# A helical minibinder against an XRE family regulator

The target is an XRE family transcriptional regulator from Acuticoccus, or possibly one domain of it, and the binder is a 94-residue helical miniprotein.

Target sequence: MDRDTIVNSFREAPVDGVSGENGADPYDRRVGQRIRERRKARRMTLEDVASACGISTAQLSMIERGLASPSVKGLREICRTLDINLLWLFEEEVDRGPEAGLIVRRHRRKHFDLAQKKMHKELLTPDFSGRLQFLWIEMQPGSSSGPDPYAHDGEETGLVLEGRMSLVVDGAEFILDEGDSFRFESHRPHRFSNAGDTLCKVIWVCTPPFY

Starting binder: MREERRARERAILYLLIFIFVYLKEEDDDMAEILISILKQIIPEAGEIAEVLREFRDTGDMEEVIERMIEKMKEVGNEEIVRILESLRRILRRR

This is the structural model for those sequences.
């Protein structure tokens, strides 16, 4: 993968020369505000974050104020430094009212399809910004996490709601039926798959968020 | 109202950019998650989603963008055509 080519293709260029208003793009303002709020919540200075991201404090200040658009590379480094889930930045509106950030009604779940894996996931936590990620996972027959085990930072736990799941941890395979649960540290190589010929449903919690 | 439309268009532009990034990096999960988000924002995005996935095989971003423009013109989604034309202009800058 040529990351430098991708970064060069999408350097900080204005979208379509939106009329000559300095930093007037409302999306850049939303992104910048979210970055600033996370930085402050982590009690980090502009200098702390800018130094870690390899940009100037002036540039970071402009990004936070919506006066500059971050590059792809810059945005990914800011997110890594501040522990911001990139997916959170694509959420258009912050819910309002007493349920915001707290309750997810079934019909308002965020969902995504992993078509190549024959897998459907729904986010059971209100957004991508928290320390816990709670997922509803549906696996069609033949579905798997992929051919190779993977590992990441954190801890995860889950419960099979329907069907049958194969869970491999450190090369050992376990077949889990409806009602069986599991917990493991995510650094242990693992993979999972639908072990049956019907739909498998699992609820799964990761910390920190996997996505 | 005009501000909200601009914000939406820029959000979609960034979303498309990151879809290409994750497809190029062969991070299929992130690419599919972003495509799912795109489909929730744009009802007609099923047509684009198929063309986007072909980028993984071809590696030709400009060709994929041109084909997406054609698809969105066929279904009459002028908003997305504008966004894709903006993306094409960004790629063509030297």
């Amino acid at each position: 993968m040529d990351r430098d080519t991708i970064v060069n293709s999408f350097r900080e260029a204005p979208v379509d020369g939106v009329s000559g208003e300095n930093g007037a793009d409302p999306y850049d303002r939303r992104v910048g505000q979210r970055i600033r709020e996370r930085r402050k919540a982590r009690r980090m200075t502009l200098e702390d974050v800018a130094s870690a991201c390899g940009i100037s404090t002036a540039q970071l200040s402009m990004i936070e104020r919506g006066l500059a658009s971050p590059s792809v590379k810059g945005l990914r480094e800011i997110c890594r430094t501040l522990d911001i889930n990139l997916l959170w930045l694509f959420e258009e509106e912050v819910d309002r009212g007493p349920e915001a950030g707290l309750i997810v009604r079934r019909h308002r779940r965020k969902h995504f399809d992993l078509a190549q894996k024959k897998m459907h996931k729904e986010l059971l936590t209100p957004d991508f910004s928290g320390r816990l990620q709670f997922l509803w996972i549906e696996m069609q027959p033949g579905s798997s996490s992929g051919p190779d085990p993977y590992a990441h930072d954190g801890e995860e736990t889950g419960l099979v709601l329907e069907g049958r799941m194969s869970l491999v941890v450190d090369g050992a395979e376990f077949i889990l039926d409806e009602g069986d649960s599991f917990r493991f540290e995510s650094h242990r190589p693992h993979r999972f798959s639908n072990a049956g010929d019907t739909l498998c449903k699992v609820i799964w919690v990761c910390t920190p968020p996997f996505y | 109202m005009r501000e909200e439309r601009r914000a939406r268009e820029r959000a979609i532009l960034y979303l498309l950019i990151f879809i290409f990034v994750y497809l190029k990096e062969e991070d299929d999960d992130m690419a599919e998650i972003l495509i799912s988000i795109l489909k929730q924002i744009i009802p007609e995005a099923g047509e684009i989603a198929e063309v986007l996935r072909e980028f993984r095989d071809t590696g030709d971003m400009e060709e994929v963008i041109e084909r997406m423009i054609e698809k969105m013109k066929e279904v009459g989604n002028e908003e997305i055509v504008r966004i894709l034309e903006s993306l094409r202009r960004i790629l063509r800058r030297r």

The site centres on a hydrophobic surface formed by target F10, Y27, V72, L86, L87 and F90, bordered by charged residues and a strand carrying F112. Binder helices 1 and 2 make most of the contacts. All structures and outcomes here come from computation, not experiment. Each variant is built on, and compared with, the best design so far, called the working design.

## Helix 2 and the target's strand

The first variant has I to F at position 37 and Q to E at position 40. Binder I37 only grazes target L87, while Q40 hydrogen-bonds to the backbone of target H111. The edits yield a binder predicted to grip more firmly than the starting design, and both are carried forward. F37 lies against target L87, F90, E91 and F128, whereas E40 has no steady partner in this model. The ring probably fills space that isoleucine leaves empty, though this pairing cannot assign the credit.

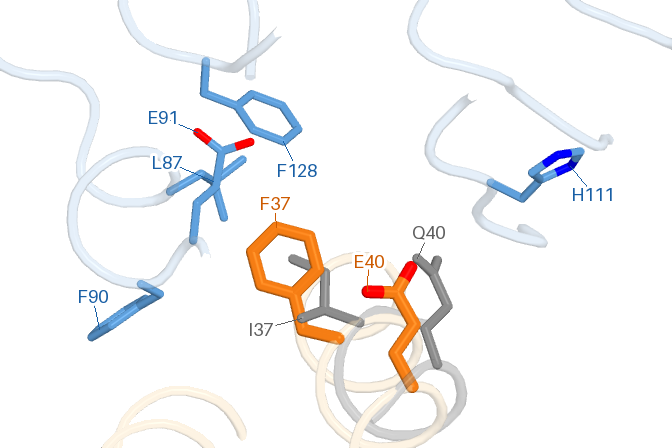
I to F at position 37 and Q to E at position 40, with old side chains gray, new ones orange, and target L87, F90, E91, H111 and F128 blue. Here and below, any dashes link polar atoms that lie close in one sampled model; the description keeps to bonds found in a majority of the models.

## Along helix 1

Next come E to L at position 3, which rests on target P26, and I to R at position 17, which touches target F10. The variant is expected to be neither tighter nor looser, so the working design stays. L3 makes no steady contact, but R17 still meets target F10, presumably through its aliphatic stem.

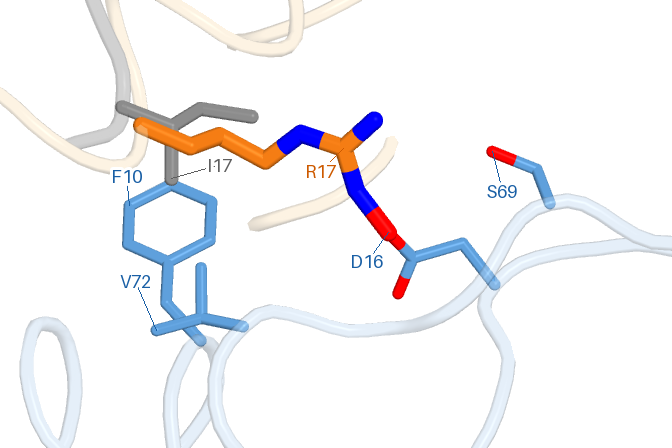
I to R at position 17, with target F10, D16, S69 and V72.

Now take R to Y at position 6 and K to P at position 24. Binder R6 touches target V18, and K24 touches target I6 and hydrogen-bonds to the backbone of target M1. Predicted binding worsens sharply, and the edits are dropped. Y6 meets target S19, P24 meets target R3, and binder E25 loses its salt bridge to target R76. Proline, lacking a backbone NH, may distort helix 1, although the tyrosine could contribute.

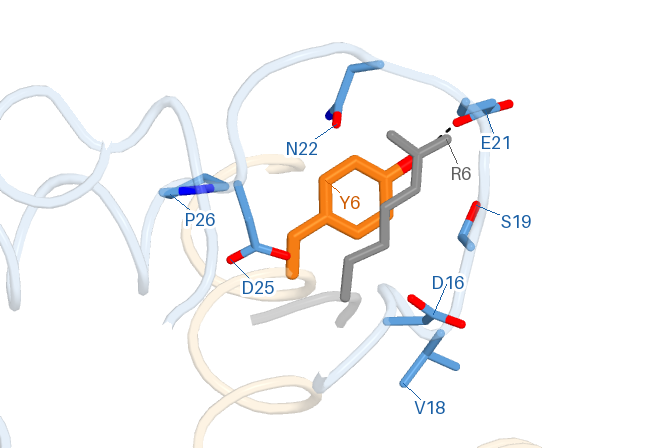
R to Y at position 6, with target V18, S19, E21 and P26.

Another variant pairs R to K at position 10 with A to K at position 11. Both old residues touch target Y27; R10 also contacts target D25, pairs with D28 and hydrogen-bonds to S69. The modelled grip is firmer, and this becomes the working design. K10 keeps those partners and adds target V15, including a backbone hydrogen bond. K11 stretches across target Y27 and F90 to bond with the F90 backbone. Lysine plausibly suits both places because its stem covers nonpolar surface while its amine reaches an oxygen.

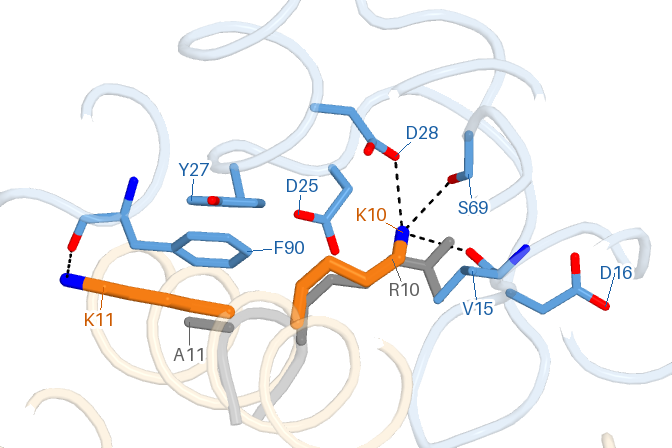
R to K at position 10 and A to K at position 11, with target V15, Y27, D28, S69 and F90.

Consider Y to I at position 14 with D to L at position 29, in helix 2. Binder Y14 lies against target V15, Y27 and F90 and hydrogen-bonds to the P70 backbone. D29 touches target L114, salt-bridges to K117 and hydrogen-bonds to Y211. The result is predicted to be a looser binder and is set aside. Both replacements keep the nonpolar contacts but lose the polar bonds, which likely explains the decline.

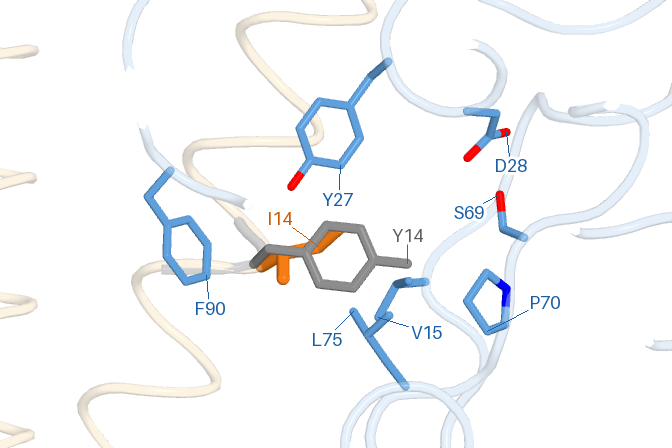
Y to I at position 14, with target V15, Y27, P70 and F90.

The next edits are A to I at position 7, against target P26 and Y27, and V to K at position 64, which has no steady target contact. Computed binding holds, and the working design stands. I7 has the same partners as alanine and K64 finds none, so the added bulk apparently buys little.

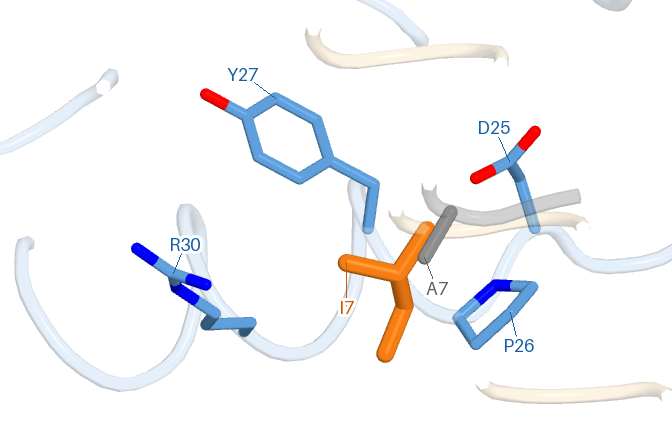
A to I at position 7, with target D25, P26, Y27 and R30.

## Around target F10 and V72

In helix 5, R to I at position 89 accompanies I to Y at position 90. Binder R89 hydrogen-bonds to the backbone of target V18, and I90 touches target F10. The predicted grip is about as firm as before, and neither edit is kept. I89 loses contact, while Y90 touches target F10, A13 and V15 and bonds to the F10 and A13 backbones. Gain and loss may cancel.

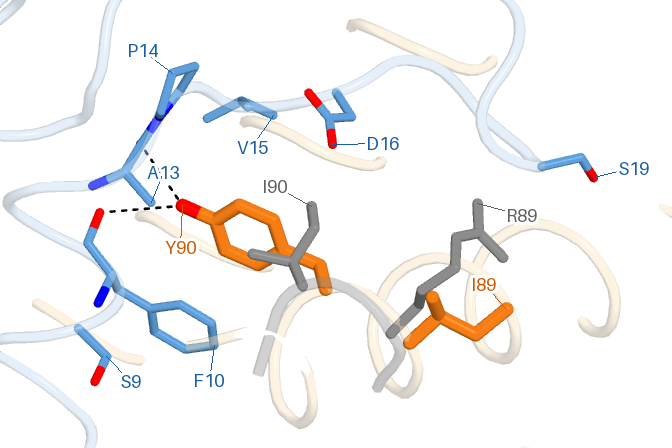
R to I at position 89 and I to Y at position 90, with target F10, A13 and V15.

Then come I to Q at position 17, now touching target F10, V15 and V72, and M to L at position 68, which has no steady partner. Binding is expected to be no tighter or looser, leaving the working design unchanged. Q17 retains target F10 and V72, and L68 stays clear. As with arginine, a long polar side chain seems an adequate substitute at 17.

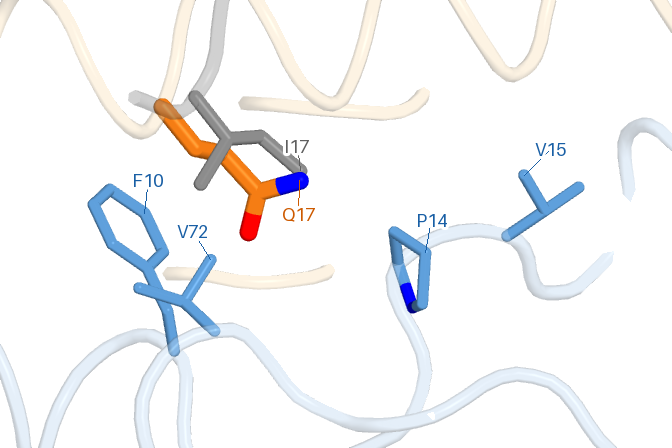
I to Q at position 17, with target F10, V15 and V72.

The following variant has L to F at position 15, against target F90, and V to I at position 21, against target R11. Predicted binding worsens, and the pair is discarded. F15 still meets target F90, and I21 shifts to target V72. Binder K11 and Y14 lose their hydrogen bonds to the target backbone, suggesting that extra bulk nudges helix 1 out of place.

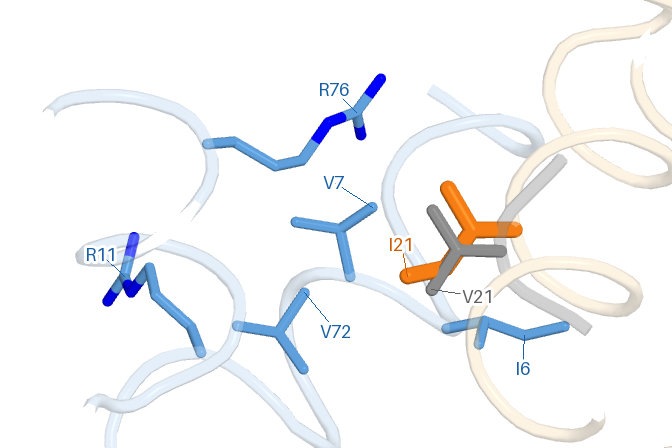
V to I at position 21, with target R11, V72 and R76.

## Helix 1 and its neighbours

Position 7 returns with A to V, beside target P26 and Y27, along with T to A at position 58, which just brushes target R3. The modelled grip is essentially unchanged, so the working design remains. V7 additionally reaches target R30, and A58 makes no contact. Position 7 again appears to tolerate bulk without rewarding it.

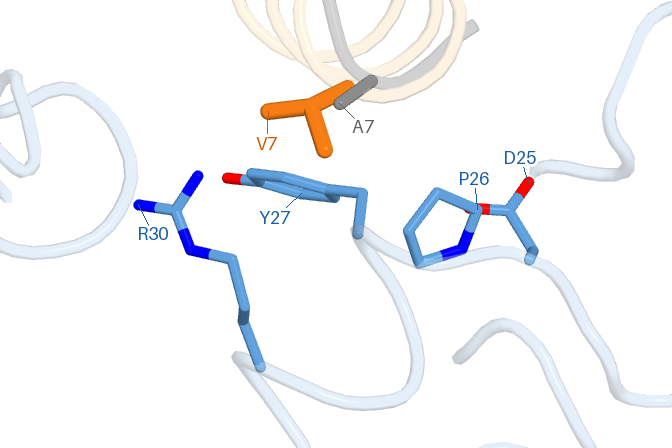
A to V at position 7, with target P26, Y27 and R30.

Now F to Q at position 18 is paired with D to N at position 29. Binder F18 sits among target V72, L75, R76, L86 and F90, while D29 bonds to target K117 and Y211. The variant is predicted to be far looser and is dropped. It cannot be placed reliably on the target, so its contacts are unknown. A polar amide should suit that hydrophobic pocket poorly, but removing the charge at 29 may also matter.

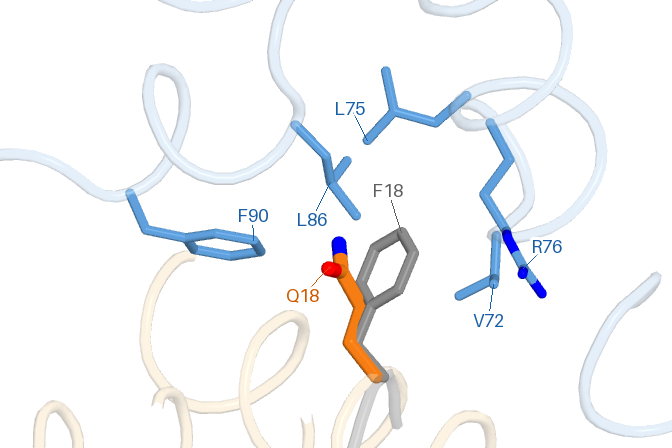
F to Q at position 18, laid onto the earlier design's pose, with target V72, L75, R76, L86 and F90.

Next are K to A at position 24 and F to E at position 55. Here binder K24 touches target V7 and pairs with target D4, while F55 only skims target V7. Computed binding holds, and neither edit is adopted. A24 keeps target V7, and E55 pairs with target R3, perhaps trading one salt bridge for another. Lysine itself seems dispensable at 24.

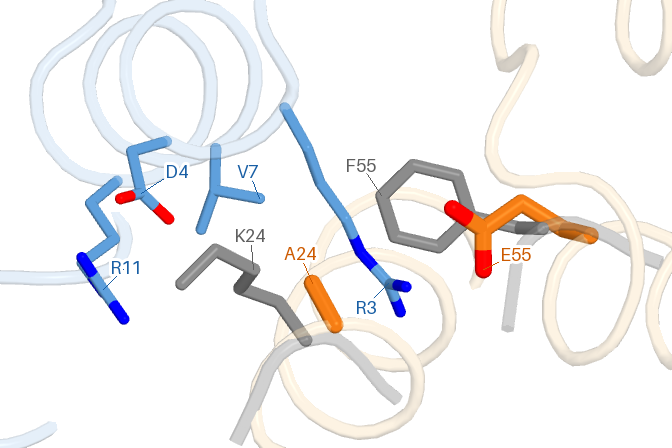
K to A at position 24 and F to E at position 55, with target R3, D4 and V7.

## The rim of the interface

Take D to A at position 28, in slight contact with target Q116, and L to M at position 91, against target I6 and F10. The predicted grip is much the same, and the working design stays. Both replacements keep their partners, methionine apparently serving as well as leucine.

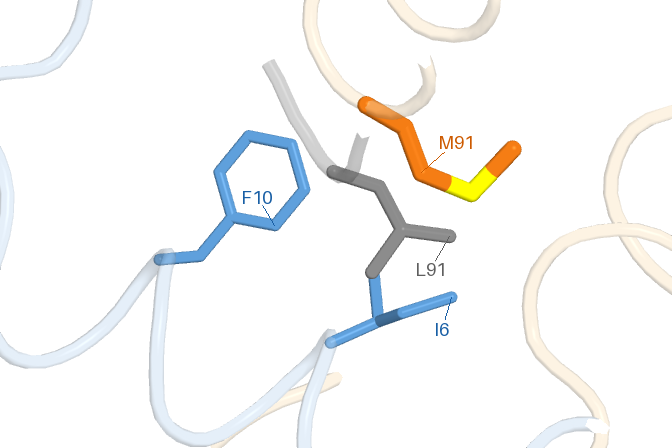
L to M at position 91, with target I6 and F10.

Another variant restores glutamine with E to Q at position 40 and adds S to T at position 86. In the working design, E40 pairs with target K110, and S86 hydrogen-bonds to the backbone of target V18. The variant is expected to be neither tighter nor looser and is not kept. Q40 merely grazes target H111, and T86 touches target V18 without the bond. Since the reversal costs so little, F37 probably supplies most of the first variant's gain.

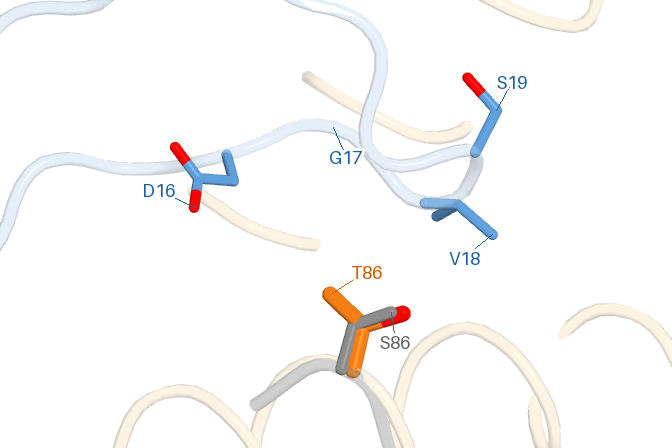
S to T at position 86, with target D16, G17, V18 and S19.

Then K to Y at position 10 comes with D to L at position 29. Binder K10 bonds to target V15, D28 and S69, and D29 to target K117 and Y211. Predicted binding worsens greatly, and the edits are dropped. Y10 gives up those bonds for one to the target V18 backbone. L29 adds contacts with target F112 and K121 but loses its polar bonds, and binder Y14 lets go of target P70. Removing charged anchors from both helices is the likely cost.

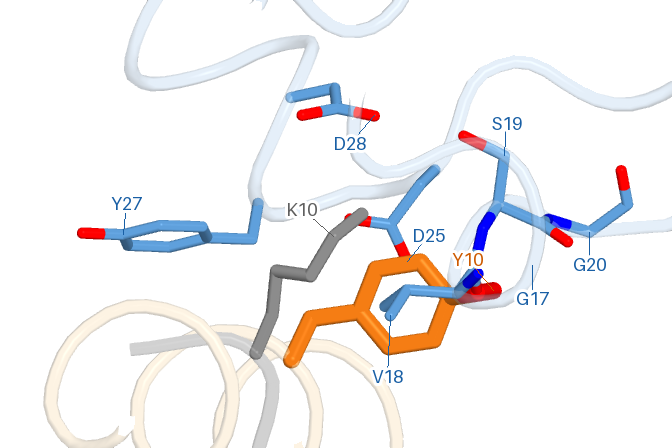
K to Y at position 10, with target V18, D25, Y27 and D28.

Consider R to E at position 6, now paired with target E21 and touching P26, and D to E at position 60, paired with target R3. The modelled grip is about as firm, and the working design stands. E6 keeps target P26, but both salt bridges vanish, suggesting that these peripheral pairs add little.

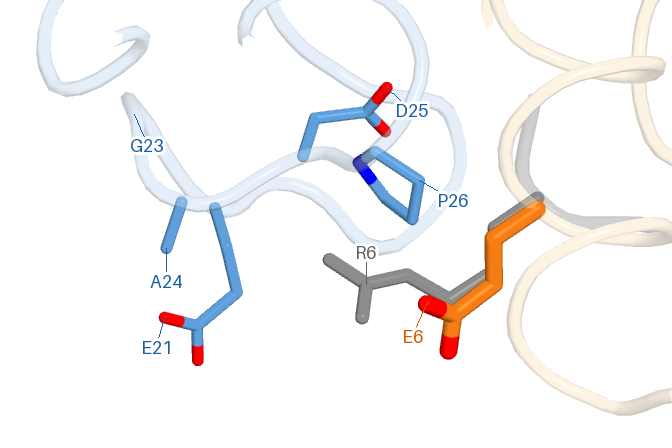
R to E at position 6, with target E21, D25 and P26.

## What this target wants

The best design carries R to K at position 10, A to K at 11, I to F at 37 and Q to E at 40. It has a confidently modelled interface and is predicted to bind far better than the start.

Final binder: MREERRAREKKILYLLIFIFVYLKEEDDDMAEILISFLKEIIPEAGEIAEVLREFRDTGDMEEVIERMIEKMKEVGNEEIVRILESLRRILRRR

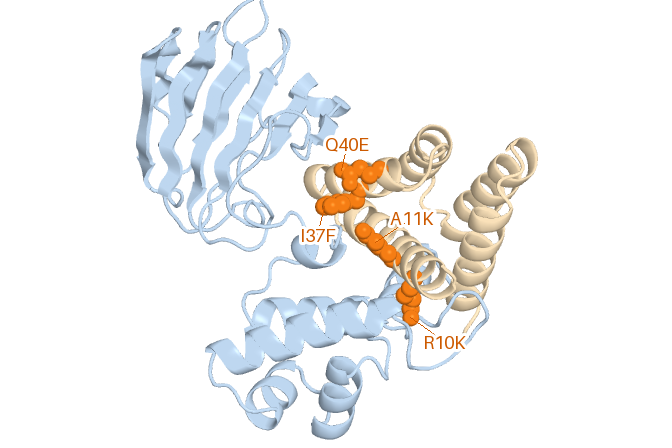
The final complex, with the target pale blue, the binder pale orange and side chains that differ from the start as orange spheres.

The predictions favor aromatic rings at binder positions 18 and 37, flanking target F90, with hydrophobic L15, M30, I33 and L34 covering target L87 and F90. They also favor precise polar anchors: lysines at binder 10 and 11, near target D28 and the F90 backbone, tyrosine at 14 bonding to target P70, and aspartate at 29 facing target K117 and Y211. Every variant lacking that aspartate fares worse, though each carries a second edit.

Binder positions 3, 7, 17, 40 and 91 appear tolerant, as do several rim salt bridges. The predictions argue against proline at 24, added bulk at 15 and 21 together, a polar residue at 18, and swapping the polar anchors for bulky or purely hydrophobic side chains.